# Designing a minibinder against a DUF6445 family protein

The target is a DUF6445 family protein from Xanthomonadaceae.

Target sequence: MQPLQSHGKFRLTLANDVGRARVHTDHSHWSGILYLSAPEHCQGGTEFFRHRRTNTDRLALNPAELAALGYADGAAMHRDIIERDSNDESAWEPTMTIPMRFNRLVLLRPWFWHTAGPAFGDCAENGRLVYLMFFEQAG

Starting binder sequence: MKKREDLLKLINEILKELAKLQDYFKGIQEVAVLELGEDGKIRLYRFTIEGEDKDELVLTTPFDLAER

Modelled complex:
């Protein structure tokens, strides 16, 4: 794991924000989510899924896995699964949730299907506040 | 709500502890959770995406809990 990357950032999302958490992957070696909402407001969490149609829990990372699933490359798999199904709740079976807690850091391999969880609150004091970190592999 | 500067200090301390734990993370393929407790201890858990808890590691941290 490399030292601190320059692309860490705070994110505040509120219940009224347009859209909802979409199932996705990240382009990183590790993704980090530090939960910073006040303890009395924490709800939801980081949720992981199985994609029902393909029976996968992650984006395939090597040619052998991709070929076994019938994909030419990772972009084709991502397009077939994420671009098609990321907003379709019926396409995904929840497998695990790490509940939101103040001062909890979730570190995950970004190729697993996951969501940020629901936004909440109506201001900075009671909303969903996180610090997002993305770690790259050296060399 | 805590001020931005206080949160950045917290983030920097967490990153220092992550750097100390690099070798431990090499074997983790799925999910890790790190919690900084009010007792000054860092707890690290490893999970599969199915929720199976694999390990707990408890470490002492130099964080001053009164300043968070």
């Amino acid at each position: 794991m490399q030292p601190l990357q320059s692309h860490g950032k705070f994110r505040l999302t509120l219940a009224n924000d347009v859209g909802r958490a979409r199932v996705h992957t990240d382009h990183s070696h590790w993704s980090g989510i530090l939960y910073l909402s006040a303890p009395e407001h924490c709800q939801g969490g980081t949720e992981f899924f199985r994609h029902r149609r393909t029976n996968t829990d992650r984006l395939a990372l090597n040619p052998a896995e991709l070929a076994a699933l019938g994909y030419a490359d990772g972009a084709a798999m991502h397009r077939d699964i994420i671009e098609r199904d990321s907003n379709d709740e019926s396409a995904w079976e929840p497998t695990m949730t790490i509940p939101m807690r103040f001062n909890r850091l979730v570190l995950l391999r970004p190729w697993f299907w996951h969501t940020a969880g629901p936004a909440f609150g109506d201001c900075a004091e009671n909303g969903r506040l996180v610090y997002l970190m993305f770690f790259e592999q050296a060399g | 709500m805590k001020k931005r500067e206080d949160l950045l200090k917290l983030i920097n301390e967490i990153l220092k502890e992550l750097a100390k734990l690099q070798d431990y993370f090499k074997g983790i393929q799925e999910v890790a959770v790190l919690e900084l407790g009010e007792d000054g201890k860092i707890r690290l858990y490893r999970f599969t995406i199915e929720g199976e808890d694999k390990d707990e590691l408890v470490l002492t941290t130099p964080f001053d809990l009164a300043e968070r």

All structures and outcomes described here come from computation, and none has been measured in an experiment.

## The loop at 49, the helix and the first strand

The first mutant carries I49V. In a binder loop, I49 rests against target F48, D57 and F112, and its backbone hydrogen-bonds to target T95. Predicted affinity rises, and the mutation is kept. Valine preserves these contacts with one carbon fewer, so it may fit the site more easily. Binder Q22 also gains contact with target P3, so the benefit need not be local.

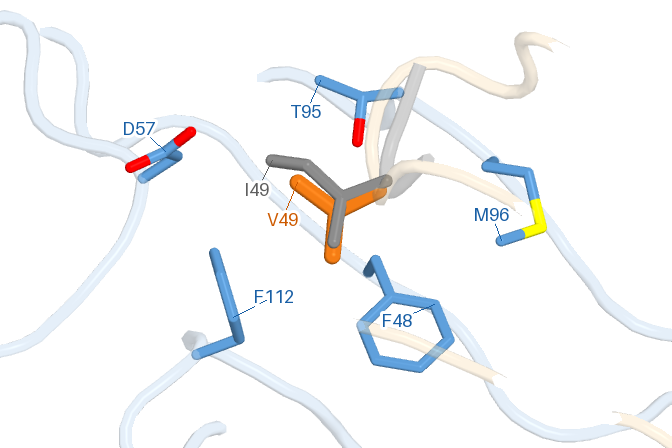
I49V beside target F48, D57, T95 and F112, with the old side chain gray, the new one orange and target residues blue. Here and below, any dashes link polar atoms that lie close in one sampled model; the discussion ignores those that don't recur across predictions.

Next, I14Y changes a binder helix residue that touches target L34. Computed binding goes down sharply, and isoleucine stays. The mutant cannot be placed reliably on the target, so there are no contacts to explain the loss.

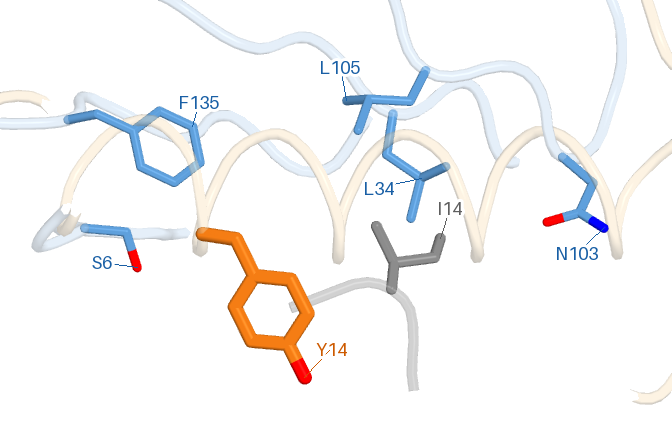
I14Y overlaid on the earlier pose, near target L34, N103 and L105.

V31F and L36H arrive together on the binder's first strand, where V31 contacts target F48 and M96 and the backbone of L36 hydrogen-bonds to target N103. The pair brings a large predicted loss and is dropped. No dependable model of the complex emerges. Phenylalanine may crowd its site, but either mutation could be responsible.

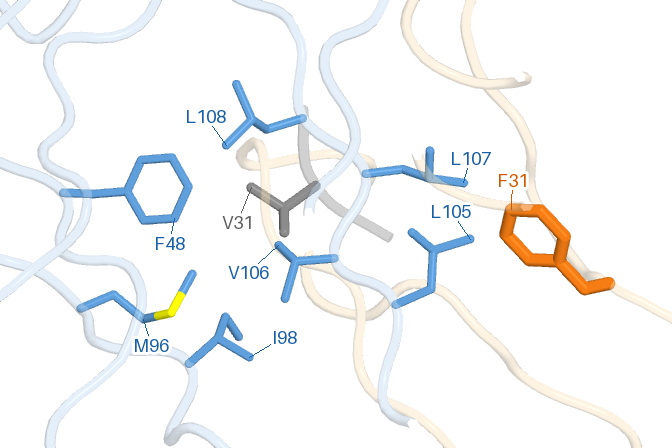
V31F overlaid on the earlier pose, among target F48, M96 and I98.

## The end of the helix and the residues beyond it

F25L is paired with E50N. Binder F25 lies against target L107, while binder E50 touches target T95, forms a salt bridge with R50 and sits near the negatively charged D57. Computed binding goes up greatly, making this the best design so far. L25 still contacts L107, and N50 only grazes target D57, T95 and M96. Leucine may fit better, or removing the repulsion from D57 may outweigh losing the salt bridge; this mutant cannot separate the two.

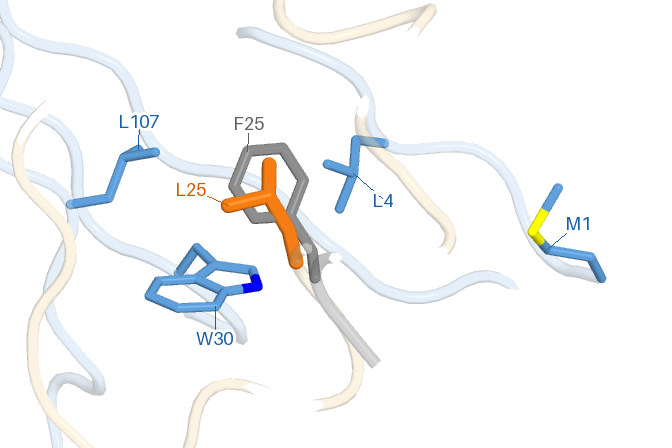
F25L with target M1, L4, W30 and L107.

K26I and A32I alter a lysine that touches target M1 and an alanine whose backbone pairs with that of target L107. Predicted affinity falls steeply, so neither is kept. I26 brushes target R109, and I32 retains the pairing while pressing against target W30 and L107. Farther away, binder L8 and I11 lose target F10, suggesting that the mutations disturb how the helix sits.

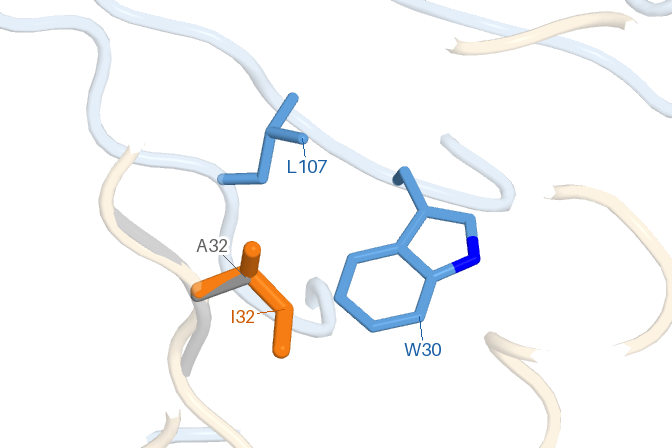
A32I next to target W30 and L107.

E30D shortens a binder loop residue that touches target F112 and shares a backbone hydrogen bond with target R109. Computed binding is essentially unchanged, and E30 stays. Aspartate maintains both interactions, so the extra length of glutamate seems unnecessary.

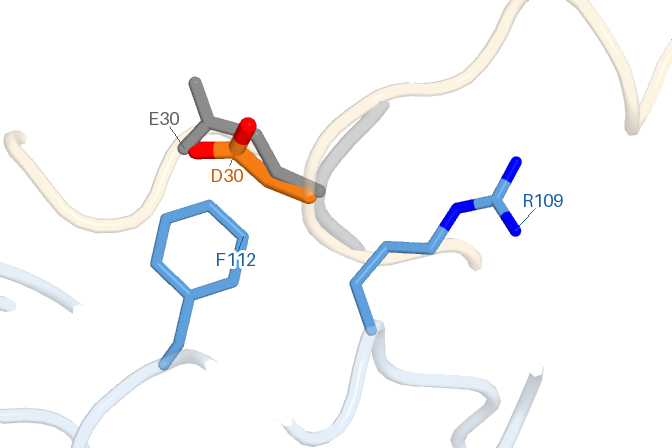
E30D beside target R109 and F112.

L25F restores phenylalanine where leucine touches target L107, and N50V replaces an asparagine in faint contact with target D57, T95 and M96. Together they are predicted to diminish binding greatly and are discarded. F25 reaches target L4 as well as L107, and V50 rests on T95, so added contact is no guarantee of a gain. A preference for leucine at 25 would fit, but position 50 has again changed with it.

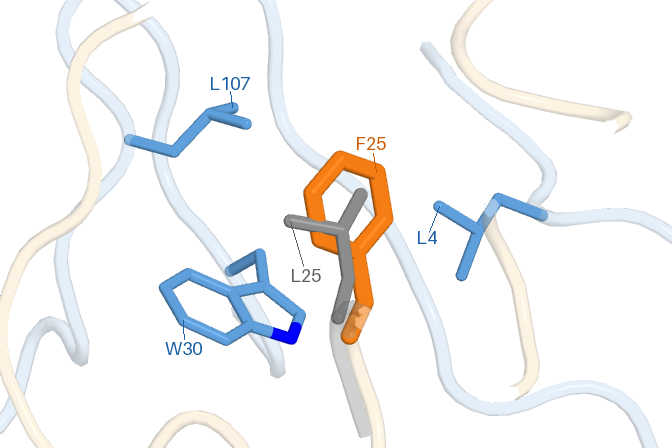
L25F near target L4, W30 and L107.

Q29Y replaces a binder loop glutamine that only skims target R109 and F112. The result is a large predicted loss, and Q29 remains. Tyrosine finds no lasting partner on the target. Its ring may suit the loop poorly, though the contacts do not explain so large an effect.

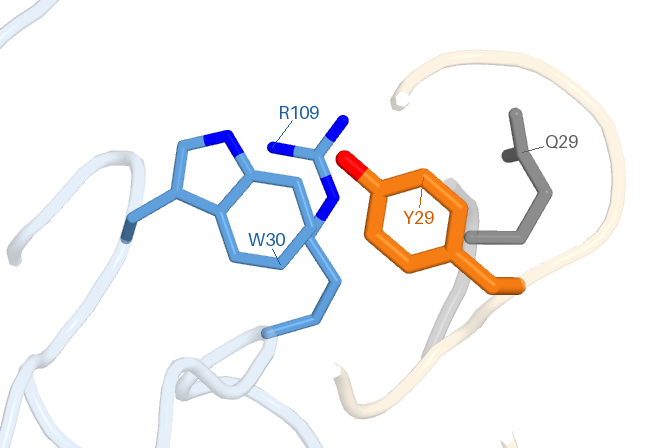
Q29Y with target W30 and R109.

V31I enlarges a binder strand residue that leans on target F48. Predicted affinity holds level, so valine is retained. Isoleucine touches target F48 and I98, which suggests room for another carbon but little reward for it.

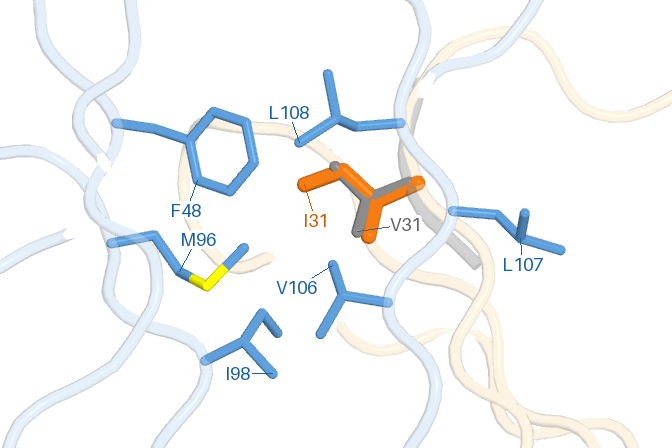
V31I among target F48, M96, I98 and V106.

## The helix face and its neighboring loop

I14Y now enters a design carrying V49, L25 and N50, in which I14 still contacts target L34. This time it is predicted to boost binding, and the mutant becomes the best design so far. Y14 lies against target L34 and L105 and hydrogen-bonds to both the backbone and side chain of target N103. Tyrosine probably suits this spot because its ring covers nonpolar surface while its hydroxyl reaches polar partners. Its earlier large loss shows that a mutation's predicted effect can depend on the rest of the binder.

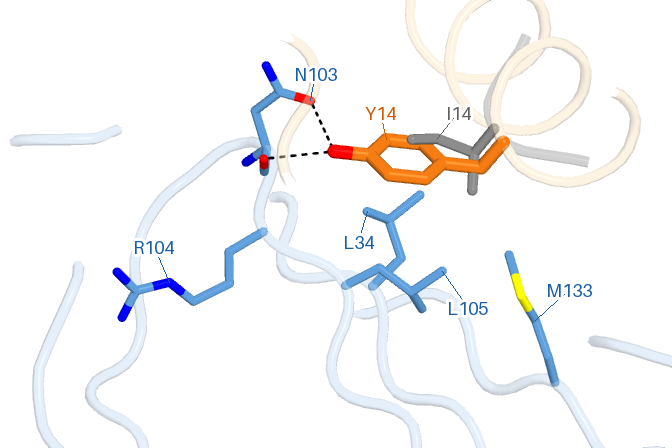
I14Y beside target L34, N103 and L105.

L25A trims the leucine touching target L107, while E67F changes a binder residue with no persistent target contact. Computed binding goes down markedly, and both are rejected. A25 makes only glancing contact with target W30, F67 finds no partner, and binder Y14 loses its bond to the target N103 side chain. Lost packing at 25 is the likelier cause, although E67F cannot be excluded.

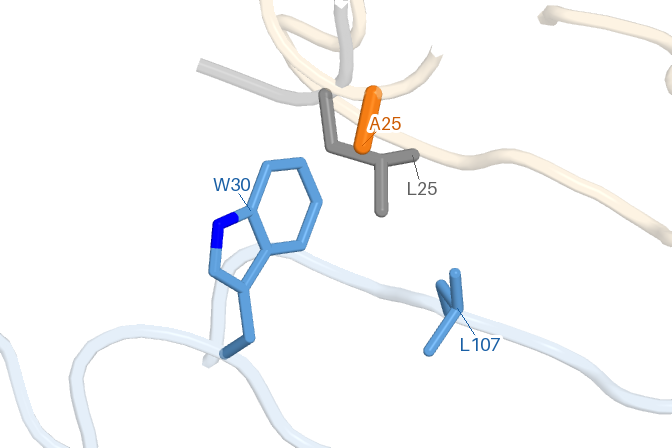
L25A near target W30 and L107.

I11V shortens a helix residue seated against target F10 and Y131. There is no clear predicted gain or loss, and I11 stays. Valine keeps both aromatic partners and also meets target L34, so either branched side chain appears adequate.

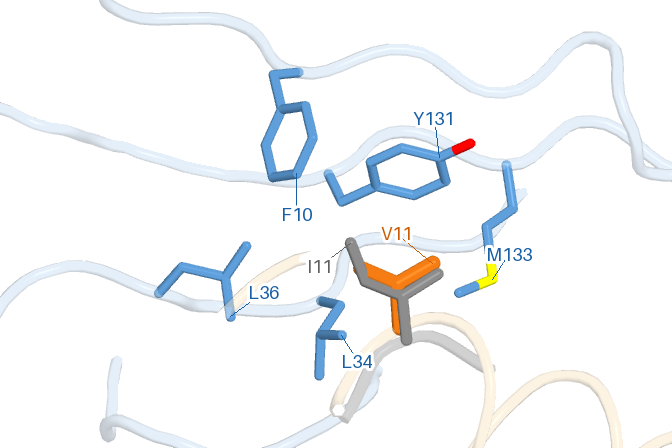
I11V among target F10, L34 and Y131.

E30D returns, now alongside Y14, with E30 still touching target F112 and paired with the backbone of target R109. Predicted affinity again stays about level, and glutamate is retained. D30 makes the same interactions, supporting the idea that side-chain length matters little here.

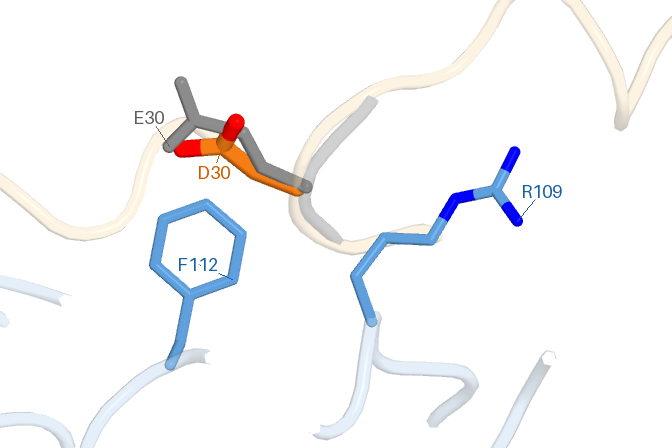
E30D with target R109 and F112.

L10I and I28V come together. Binder L10 touches target N103, while I28 contacts target W30 and hydrogen-bonds through its backbone to target R109. Computed binding hardly moves, and neither is adopted. I10 contacts target F102 instead, and V28 keeps the old interactions. Both seem tolerated, though opposing effects could cancel.

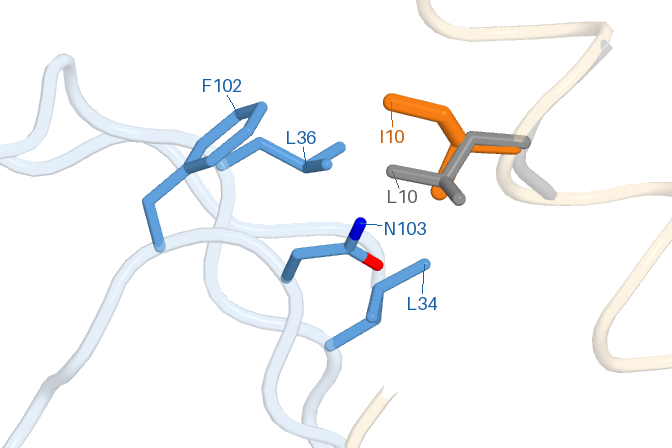
L10I near target F102 and N103.

## The paired strand and the helix tip

L34W changes a binder strand residue that touches target L107 and pairs with the backbone of target L105. Predicted affinity falls, so leucine stays. W34 keeps the pairing and contacts both target leucines, but binder L18 loses its contact with L105. The bulky ring may compete with the helix for that surface.

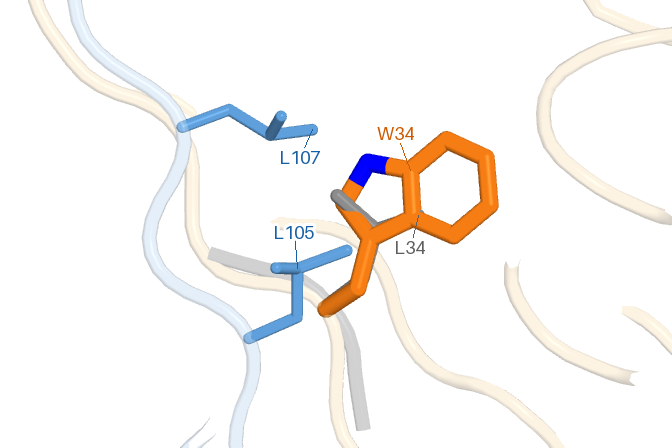
L34W beside target L105 and L107.

K26D reverses the charge of a binder residue whose backbone now hydrogen-bonds to target R109. Computed binding remains much the same, and K26 is retained. D26 loses that bond and only brushes target M1, H29 and R109, suggesting that neither the bond nor the positive charge is essential.

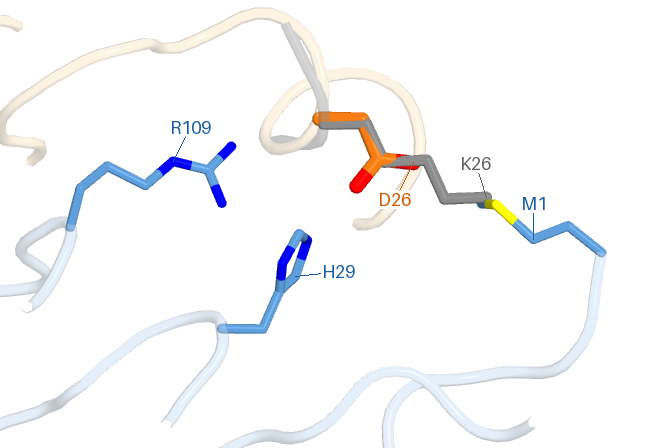
K26D near target M1, H29 and R109.

L36S puts a small polar residue where the binder's backbone hydrogen-bonds to target N103. The mutation is predicted to diminish binding and is dropped. Serine adds backbone pairing with N103, yet packing rearranges elsewhere: binder L34 loses target L107, and binder L15 trades target M133 for F135. Leucine may help hold the strand and helix in position.

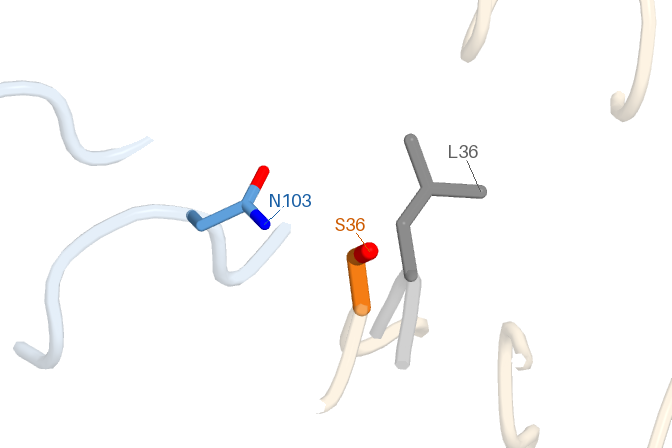
L36S next to target N103.

L25Y, on its own, replaces the leucine resting on target L107. Predicted affinity falls sharply, and L25 stays. Tyrosine makes no sustained target contact, the binder shifts, and its helix residues L7, L8 and L10 lose target L36, F10 and N103, respectively. A large ring with a polar tip probably does not fit where leucine does.

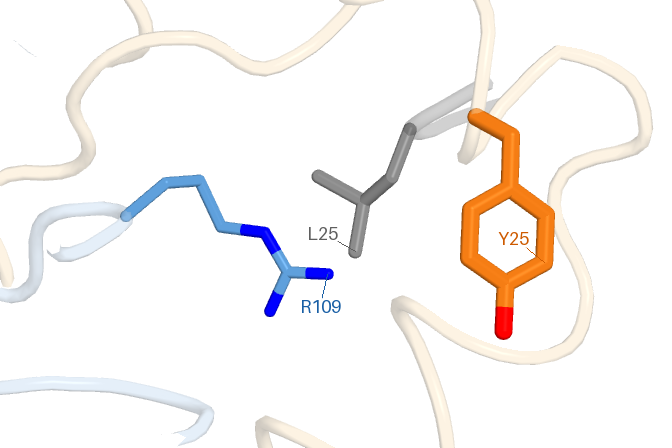
L25Y near target R109, with the old binder overlaid on the new pose.

A19Q is combined with E35N. Binder A19 has no regular target contact, whereas E35 forms salt bridges with target R101 and R104 and lies against the latter. Computed binding goes down steeply, and the pair is discarded. Q19 still finds no partner, and the binder moves so that N35 meets target W30 and R109. Losing the charge pairing is the likelier cause, though E35N is never tested alone.

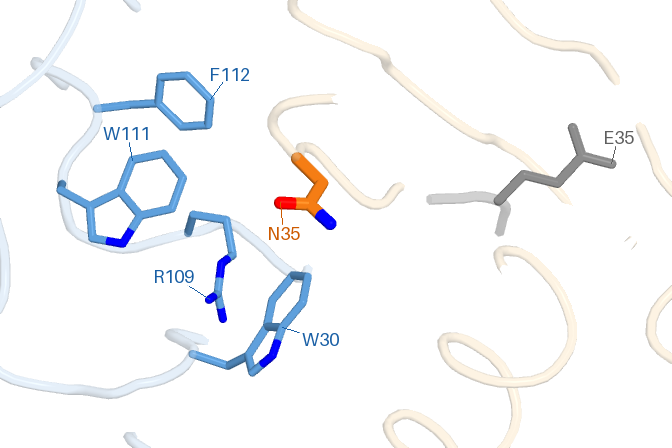
E35N near target W30 and R109, with the old binder overlaid on the new pose.

## The whole interface

The best design overall carries I14Y, F25L, I49V and E50N, and shows a large predicted gain over the start.

Final binder sequence: MKKREDLLKLINEYLKELAKLQDYLKGIQEVAVLELGEDGKIRLYRFTVNGEDKDELVLTTPFDLAER

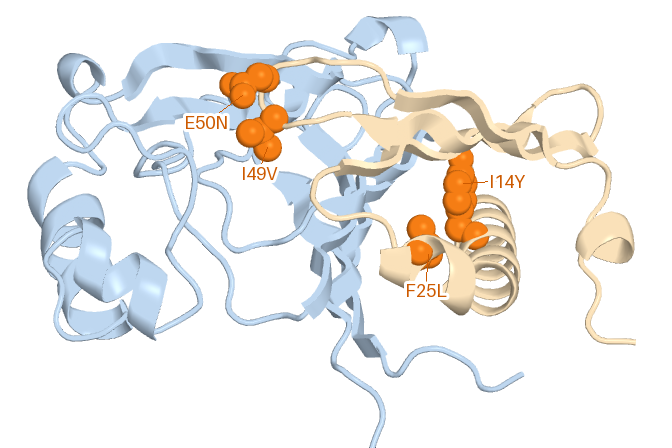
The final complex, with the target pale blue, the binder pale orange and side chains that differ from the start as orange spheres.

The predictions favor a binder that lays a nonpolar helix face beside a paired strand. On the helix, L7, L8, I11, L15 and L18 cover a patch including target F10, Y131, M133 and F135. Tyrosine at binder 14 adds hydrogen bonds to target N103, though it is favored only in the later design that includes L25 and N50. At binder 25, a medium-sized aliphatic side chain against target L107 fares best.

Binder positions 30, 32 and 34 pair their backbones with target R109, L107 and L105. Along this stretch, the models favor alanine at 32, valine or isoleucine at 31, leucine at 34 and 36, and an acidic residue at 35 facing target R101 and R104. Near target D57, they favor valine at binder 49 and, together with L25, neutral asparagine at 50.

Conservative swaps at binder 11, 30 and 31 leave predicted affinity about level. The predictions argue against tyrosine at 25 or 29, tryptophan at 34 and serine at 36. With less certainty, because these mutations come in pairs, they also disfavor a ring at 31, extra bulk at 32, alanine or phenylalanine at 25, and removing the charge at 35.